# A helical minibinder against a bacterial putative oxidoreductase

The binder covers a mixed patch on this bacterial putative oxidoreductase, where loops bearing hydrophobic side chains lie beside helices that carry lysines.

Target sequence: MTSEDKVAKAVELKKSGAYNCAQSVACAFCSETGVDHDTMAAMTSAYGLGMGTTYGTCGALIGAGAVVGLIERDRRGARMAIKEIMGKFEQRNGATICRVLKGIDTGKMLRACNDCVADAAEFTQQYLSRK

Starting binder, 82 residues: NRLLLAMLVRLDEPNPDFVEIARIMAREGDAAAIRVVLNEMRQKRDNAREDPGLFRSPEDRRRELRRVREGIEILEEALRRQ

A model of the two together, with the target as the first chain:
Amino acid sequence: MTSEDKVAKAVELKKSGAYNCAQSVACAFCSETGVDHDTMAAMTSAYGLGMGTTYGTCGALIGAGAVVGLIERDRRGARMAIKEIMGKFEQRNGATICRVLKGIDTGKMLRACNDCVADAAEFTQQYLSRK
Amino acid sequence: NRLLLAMLVRLDEPNPDFVEIARIMAREGDAAAIRVVLNEMRQKRDNAREDPGLFRSPEDRRRELRRVREGIEILEEALRRQ
């Protein structure tokens, strides 16, 4: 399955309104993690809207962290994976914090939520394809 | 900025009441907060317009488009008054 297939799936989940940003990314990769859809959705349910405060890390990136953690099964490997994903995300978008991406303090959005989901899914798939 | 967070939570739930959220924001929000909610509603409008598969029926899609467009109009008018 190509990176576009996972990206499209994650965005579809987010657009449905039934999944937050973290659930959308994490559930798009369920088959790769060995975790069933309902369990993954439950595990990531609290991570939307910057951990429910807007001050936390973008939920899409937290969802990516769950995926790589489940696939790596190794603390060092998981840290290296999420570091790469976070770095690429920040390079593209200028921030990783929910409230900054949404422009809450400025009124100027840096990246729409659907696009954040797409970006996190893309960078996760790129990481996984190079393993 | 508890008001904005509360409205963002409501927008992230299924079947948001776009018009009520817009009226609350128009009445209580500052320009920056109104712009954030407006951006969120514009994303919802674009999703509904571009992806009919998100809805069980054309009637549900048309109702969402009508309601979110009304919310957007309320917020845009509120920004013009500030």
């Amino acid at each position: 399955m190509t990176s576009e297939d996972k990206v499209a799936k994650a965005v579809e989940l987010k657009k449905s309104g039934a999944y937050n940003c973290a659930q959308s990314v994490a559930c798009a990769f369920c088959s790769e993690t060995g975790v069933d859809h309902d369990t993954m959705a439950a595990m990531t349910s609290a991570y939307g809207l910057g951990m429910g405060t807007t001050y936390g890390t973008c939920g899409a990136l937290i969802g990516a962290g769950a995926v790589v953690g489940l696939i790596e099964r190794d603390r060092r490997g998981a840290r290296m994976a999420i570091k790469e994903i976070m770095g690429k995300f920040e390079q593209r978008n200028g921030a990783t914090i929910c409230r900054v991406l949404k422009g809450i303090d400025t009124g100027k959005m840096l990246r729409a939520c659907n696009d954040c989901v797409a970006d996190a899914a893309e960078f996760t798939q790129q990481y996984l394809s190079r393993k | 900025n508890r008001l904005l967070l509360a409205m963002l939570v409501r927008l992230d739930e299924p079947n948001p009441d776009f018009v009520e959220i817009a009226r609350i924001m128009a009445r209580e929000g500052d320009a920056a907060a109104i712009r954030v909610v407006l951006n969120e509603m514009r994303q919802k409008r674009d999703n509904a317009r571009e992806d009919p598969g998100l809805f069980r029926s054309p009637e549900d899609r048309r109702r969402e488009l009508r309601r979110v467009r009304e919310g957007i109009e309320i917020l845009e008018e509120a920004l013009r008054r500030q």

The binder's first helix lies against target Leu49 and Ile104. Its third helix runs past target Lys102, Ile104, Cys113 and Asn114 toward Lys15. All structures and binding effects here are computed, not measured. Each mutant is made from the template, meaning the best design so far.

## The third helix and its neighbours

The first mutant combines V36I, E40M, Q43R and R67K. In the template, Val36 rests on target Ile104, Glu40 pairs with target Lys102, and Gln43 touches target Ala112 and hydrogen-bonds to the Cys113 backbone; binder Arg67 has no lasting partner. What these changes produce is much weaker predicted binding. No reliable pose emerges, so no single change can be blamed.

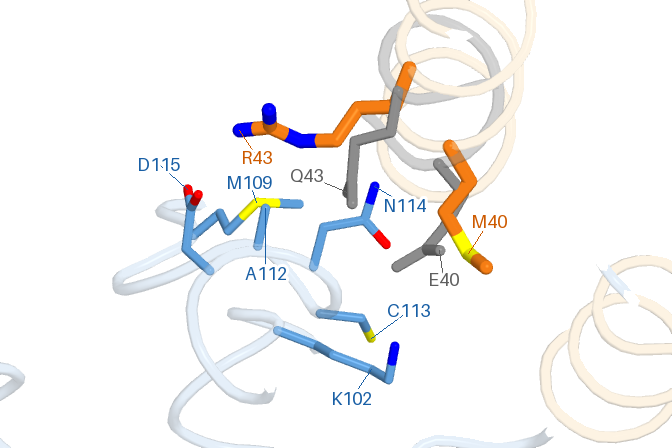
Q43R and E40M near target Lys102, Cys113 and Asn114, with old side chains gray, new ones orange and target residues blue. Each close-up shows one of several predicted models, with close polar atoms joined by dashes; the text counts only contacts that most of the models share.

Next come A31P, V36A, N47S and L54K. Binder Ala31 is free of the target, Val36 meets target Ile104, and binder Asn47 and Leu54 lean on target Lys15, with Asn47 also bonding to target Asn114. With these changes, modelled binding comes out weaker than the template's. Ser47 keeps its contacts and Lys54 bonds to the target Lys15 backbone, but Ala36 scarcely reaches Ile104, which may contribute to the loss.

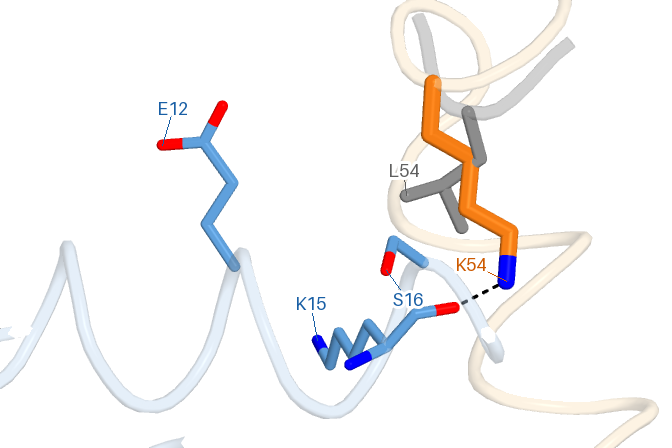
L54K beside target Glu12, Lys15 and Ser16.

L5S and Q43V replace the leucine lying on target Gly52 and Thr53 and the glutamine bonded to target Cys113. Predicted affinity comes out behind the template's. The pose is uncertain, though serine offers less packing surface and valine's side chain cannot hydrogen-bond.

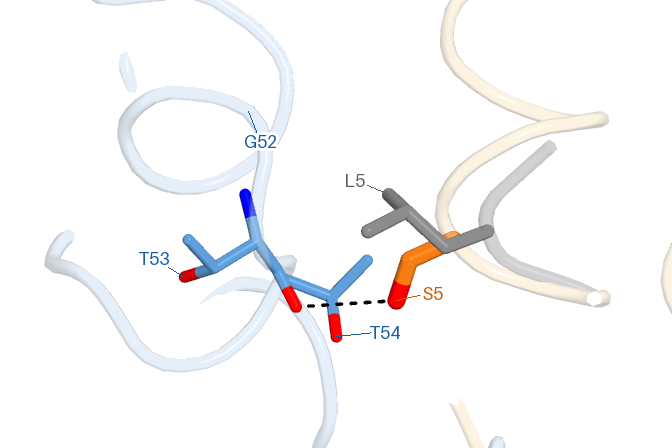
L5S beside target Gly52, Thr53 and Thr54.

N1Y, D12V, E13V and E40L come together. Binder Asp12 and Glu40 form salt bridges with target Lys14 and Lys102, while binder Glu13 grazes target Gly17 and Asn1 has no steady partner. The substitutions greatly reduce computed affinity. There is no dependable pose, but removing three acids near target lysines is a plausible cause.

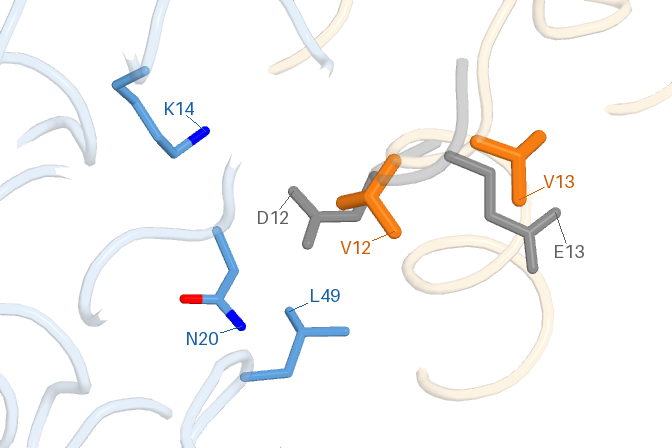
D12V and E13V, overlaid on the template's pose, near target Lys14, Asn20 and Leu49.

N1F and Q43I alter the binder's free first residue and the glutamine at target Ala112 and Cys113. The predicted verdict is destabilizing for binding. Phe1 finds target Thr54, Tyr55, Arg99 and Ile104, while Ile43 keeps Ala112 but loses the backbone hydrogen bond. The added packing apparently cannot make up for that bond.

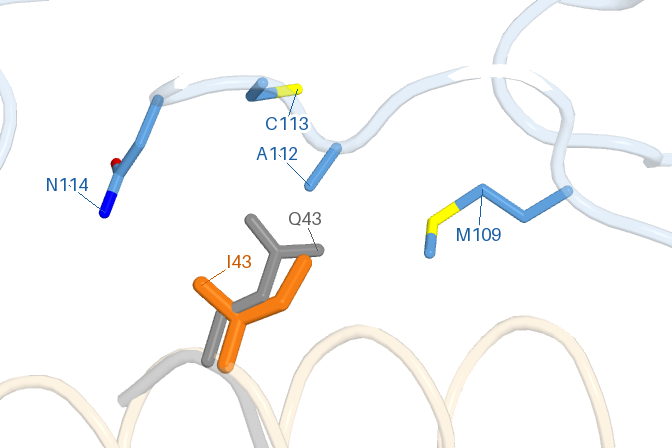
Q43I among target Met109, Ala112, Cys113 and Asn114.

## Around target Leu49 and Lys102

L8V shortens the side chain resting on target Leu49, while D51E lengthens one that just brushes target Lys15. It would seem that the pair leaves predicted affinity lower. Glu51 gains a salt bridge to Lys15, but Val8 hardly reaches Leu49, and binder Asp12 loses its bridge to target Lys14. Those losses probably outweigh the gains.

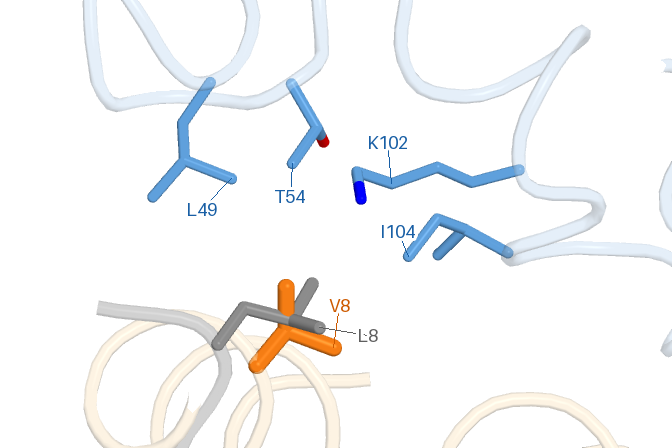
L8V near target Leu49, Thr54, Lys102 and Ile104.

E40Y alone replaces the partner of target Lys102. What it produces is weaker modelled binding. Tyr40 finds no stable contact, and binder Gln43 loses its bond to target Cys113, suggesting that the salt bridge also helps seat the helix.

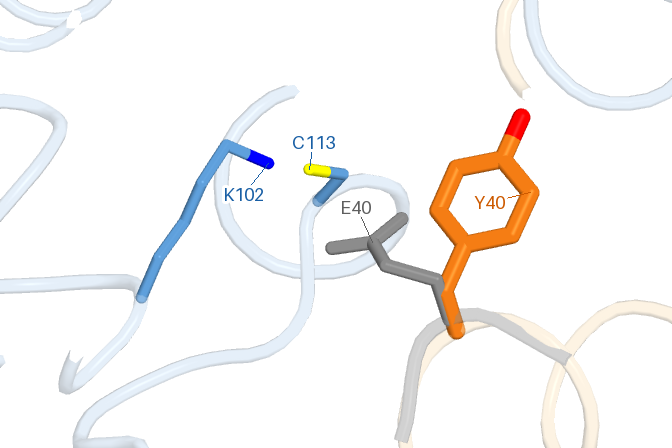
E40Y beside target Lys102 and Cys113.

L8F puts a ring in place of the leucine against target Leu49. With it, predicted binding comes out far weaker than the template's. No trustworthy pose remains. Taken with the valine mutant, this suggests a space that suits leucine's size and shape.

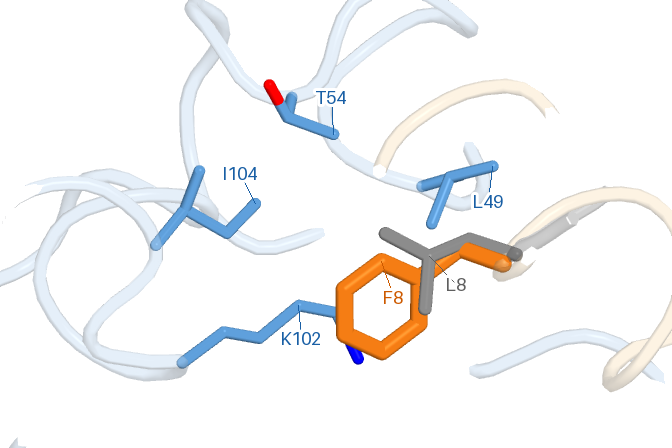
L8F near target Leu49, Thr54, Lys102 and Ile104.

## The target backbone at Cys113 and the flanking contacts

Q43E puts a charge on the side chain that touches target Ala112 and bonds to Cys113. Its computed affinity comes out ahead, and it becomes the template. Glu43 hydrogen-bonds to the backbone of both target Cys113 and Asn114, and binder Asp51 gains a bridge to target Lys15. Cys113 and Asn114 begin a helix, where exposed amide groups and a partial positive charge probably favor a carboxylate.

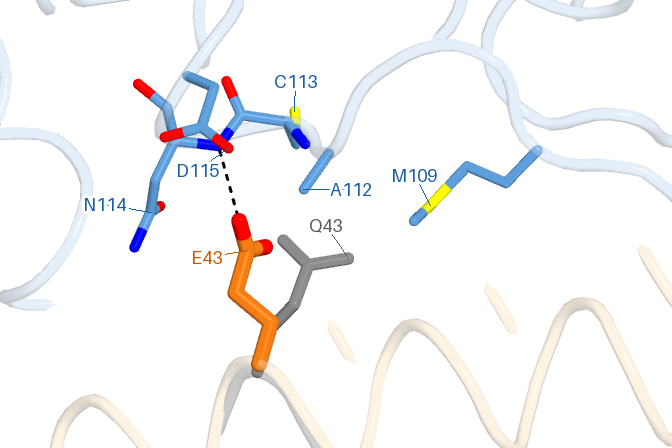
Q43E beside target Ala112, Cys113, Asn114 and Asp115.

L5F, D12N, P14Q and V36F follow. Binder Leu5 sits on target Gly52 and Val36 on target Ile104, while binder Asp12 and Pro14 only skim the surface around target Gly17. These substitutions sharply reduce predicted affinity. The binder cannot be placed reliably; crowding by the new rings is one possibility.

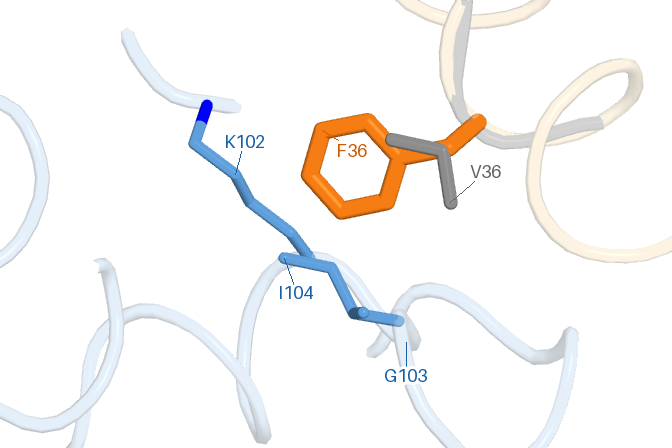
V36F, overlaid on the template's pose, near target Lys102, Gly103 and Ile104.

L4F, L8F, E13P and L54H replace residues that meet target Ile104, Leu49, Gly17 (faintly) and Lys15, respectively. The computed verdict is strongly destabilizing for binding, with no settled pose. L8F was damaging alone and could suffice here, so we learn little about the others.

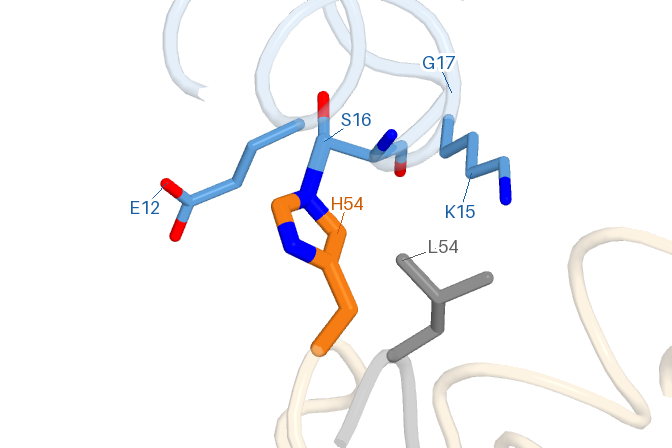
L54H near target Glu12, Lys15, Ser16 and Gly17.

E43R reverses the charge held against the backbone of target Cys113 and Asn114. It would seem to leave predicted affinity far lower. The pose is unresolved, but a bulky cation that cannot accept those hydrogen bonds should be a poor match for the start of a helix.

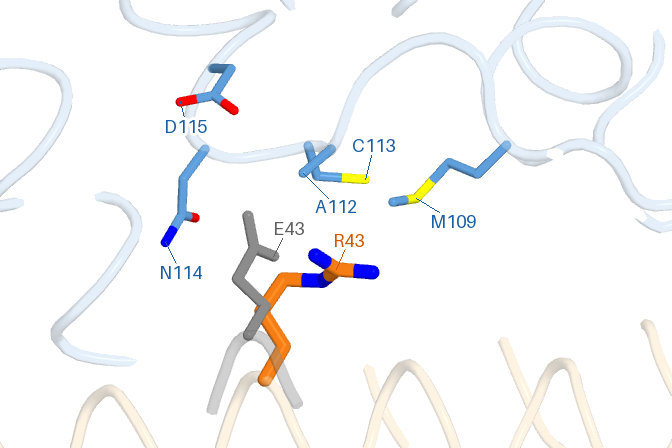
E43R beside target Ala112, Cys113, Asn114 and Asp115.

V36N makes the residue lying on target Ile104 polar. What it produces is much weaker modelled binding. Asn36 still touches Ile104, although binder Asp51 loses its bridge to target Lys15. The likely cost is pressing an amide against hydrocarbon, which cannot replace its hydrogen bonds to water.

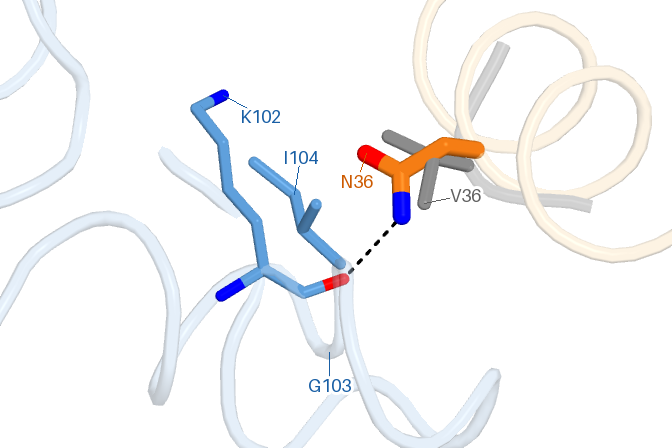
V36N beside target Lys102, Gly103 and Ile104.

E43A trims away the carboxylate bonded to target Cys113 and Asn114. With it, predicted binding comes out weaker than the template's. Ala43 holds no lasting contact, which supports the idea that the backbone bonds themselves matter.

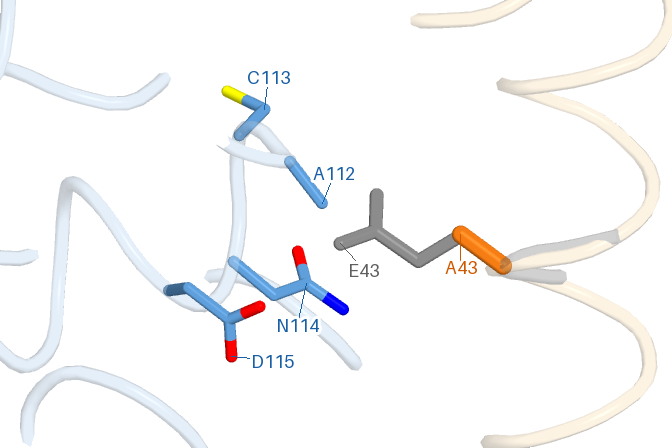
E43A near target Ala112, Cys113, Asn114 and Asp115.

## The target's lysines and the rim of the site

N47D changes the residue that leans on target Lys15 and hydrogen-bonds to target Asn114. Its modelled affinity comes out ahead, and the change is carried forward. Asp47 keeps both contacts, while binder Asp51 loses its bridge to Lys15. The contacts do not explain the gain, though general attraction to the lysine might.

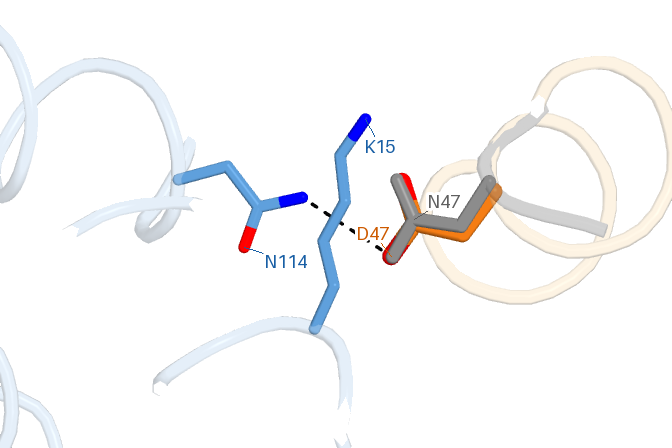
N47D beside target Lys15 and Asn114.

E40Q neutralizes the partner of target Lys102 while keeping its shape. The substitution reduces predicted affinity. Gln40 only grazes target Lys102 and Cys113, so, as with tyrosine, the missing charge seems responsible.

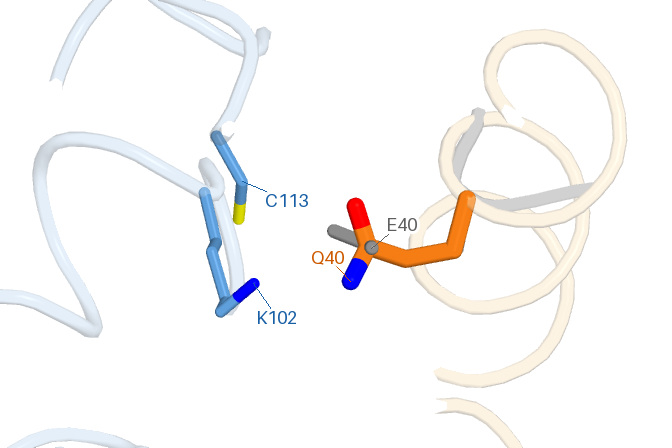
E40Q beside target Lys102 and Cys113.

V9E and A32I change a valine on target Leu49 and an alanine just within reach of target Ile104 and Gly107. The predicted verdict is stabilizing for binding, and both enter the template. Glu9 still lies on Leu49, while Ile32 settles against target Asp105 and Thr106. Fuller packing on that loop may help, but neither change is tested alone.

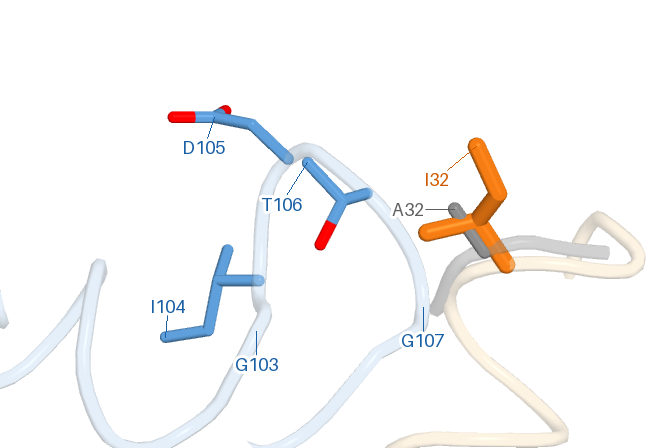
A32I along the target loop from Gly103 to Gly107.

R67E reverses a charge on the binder's fourth helix that has no regular target contact. It would seem to leave computed affinity about where it was, so the template keeps arginine. Glu67 also stays clear of the target, which probably explains the indifference, despite some shifting of contacts elsewhere.

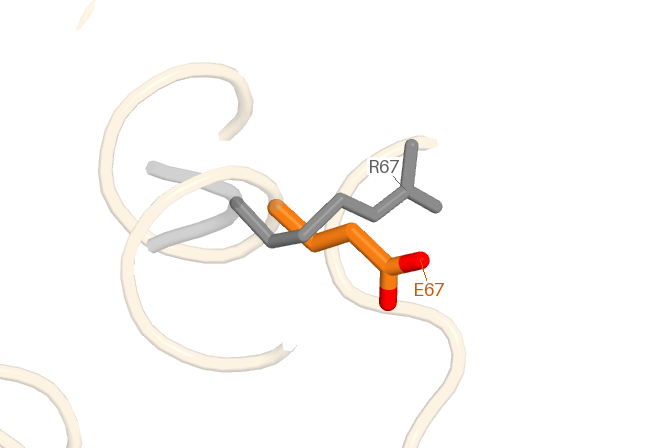
R67E, with no target residue near enough to draw.

P14G, N15G, V37I and L54E arrive together. Binder Pro14 skims target Gly17, binder Asn15 and Val37 have no steady target partner, and Leu54 rests on target Lys15. What they produce is tighter predicted binding, and all four are kept. None of the new residues makes a firm contact, but binder Glu50 pairs with target Lys15 and binder Phe55 meets target Glu12. Less favorably, binder Lys44 nears target Lys14 and binder Leu5 leaves target Gly52. The binder may settle differently, but the contacts single out no one change.

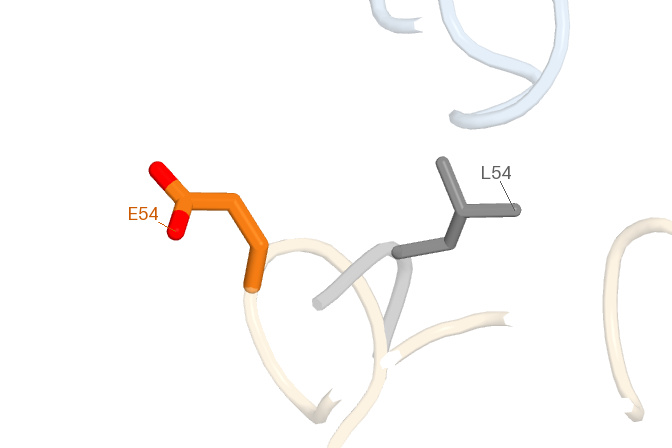
L54E, with the earlier binder overlaid on the mutant's pose and no target residue near enough to draw.

## The whole interface

The best design carries V9E, P14G, N15G, A32I, V37I, Q43E, N47D and L54E. It is predicted to bind far better than the starting binder, in a confidently modelled pose.

Final sequence: NRLLLAMLERLDEGGPDFVEIARIMAREGDAIAIRVILNEMREKRDDAREDPGEFRSPEDRRRELRRVREGIEILEEALRRQ

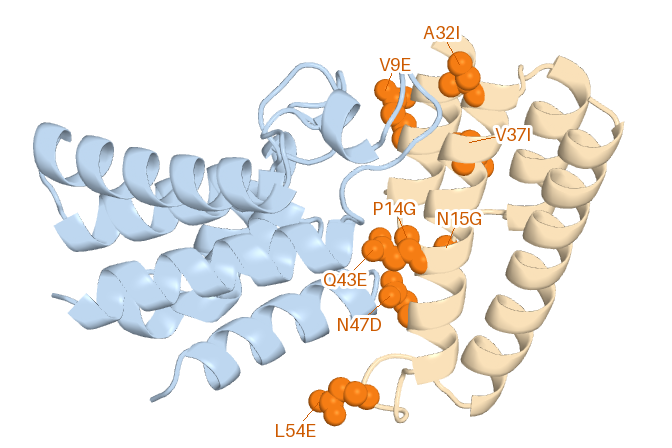
The final complex, with the target pale blue, the binder pale orange and side chains that differ from the start as orange spheres.

The predictions favor an acidic face on the binder's third helix: Glu40 for target Lys102, Glu43 for the backbone of target Cys113 and Asn114, and Asp47 for target Lys15 and Asn114. Beside it they favor aliphatic side chains of moderate size, with binder Leu8 on target Leu49 and binder Leu4 and Val36 on target Ile104. Binder Ile32 extends that packing, although its support, like that for Glu9 and Glu54, comes only from combined changes.

On the binder, the predictions argue against an aromatic ring at position 8, a polar amide at 36, and losing the acid at 40 or 43, especially by putting arginine at 43.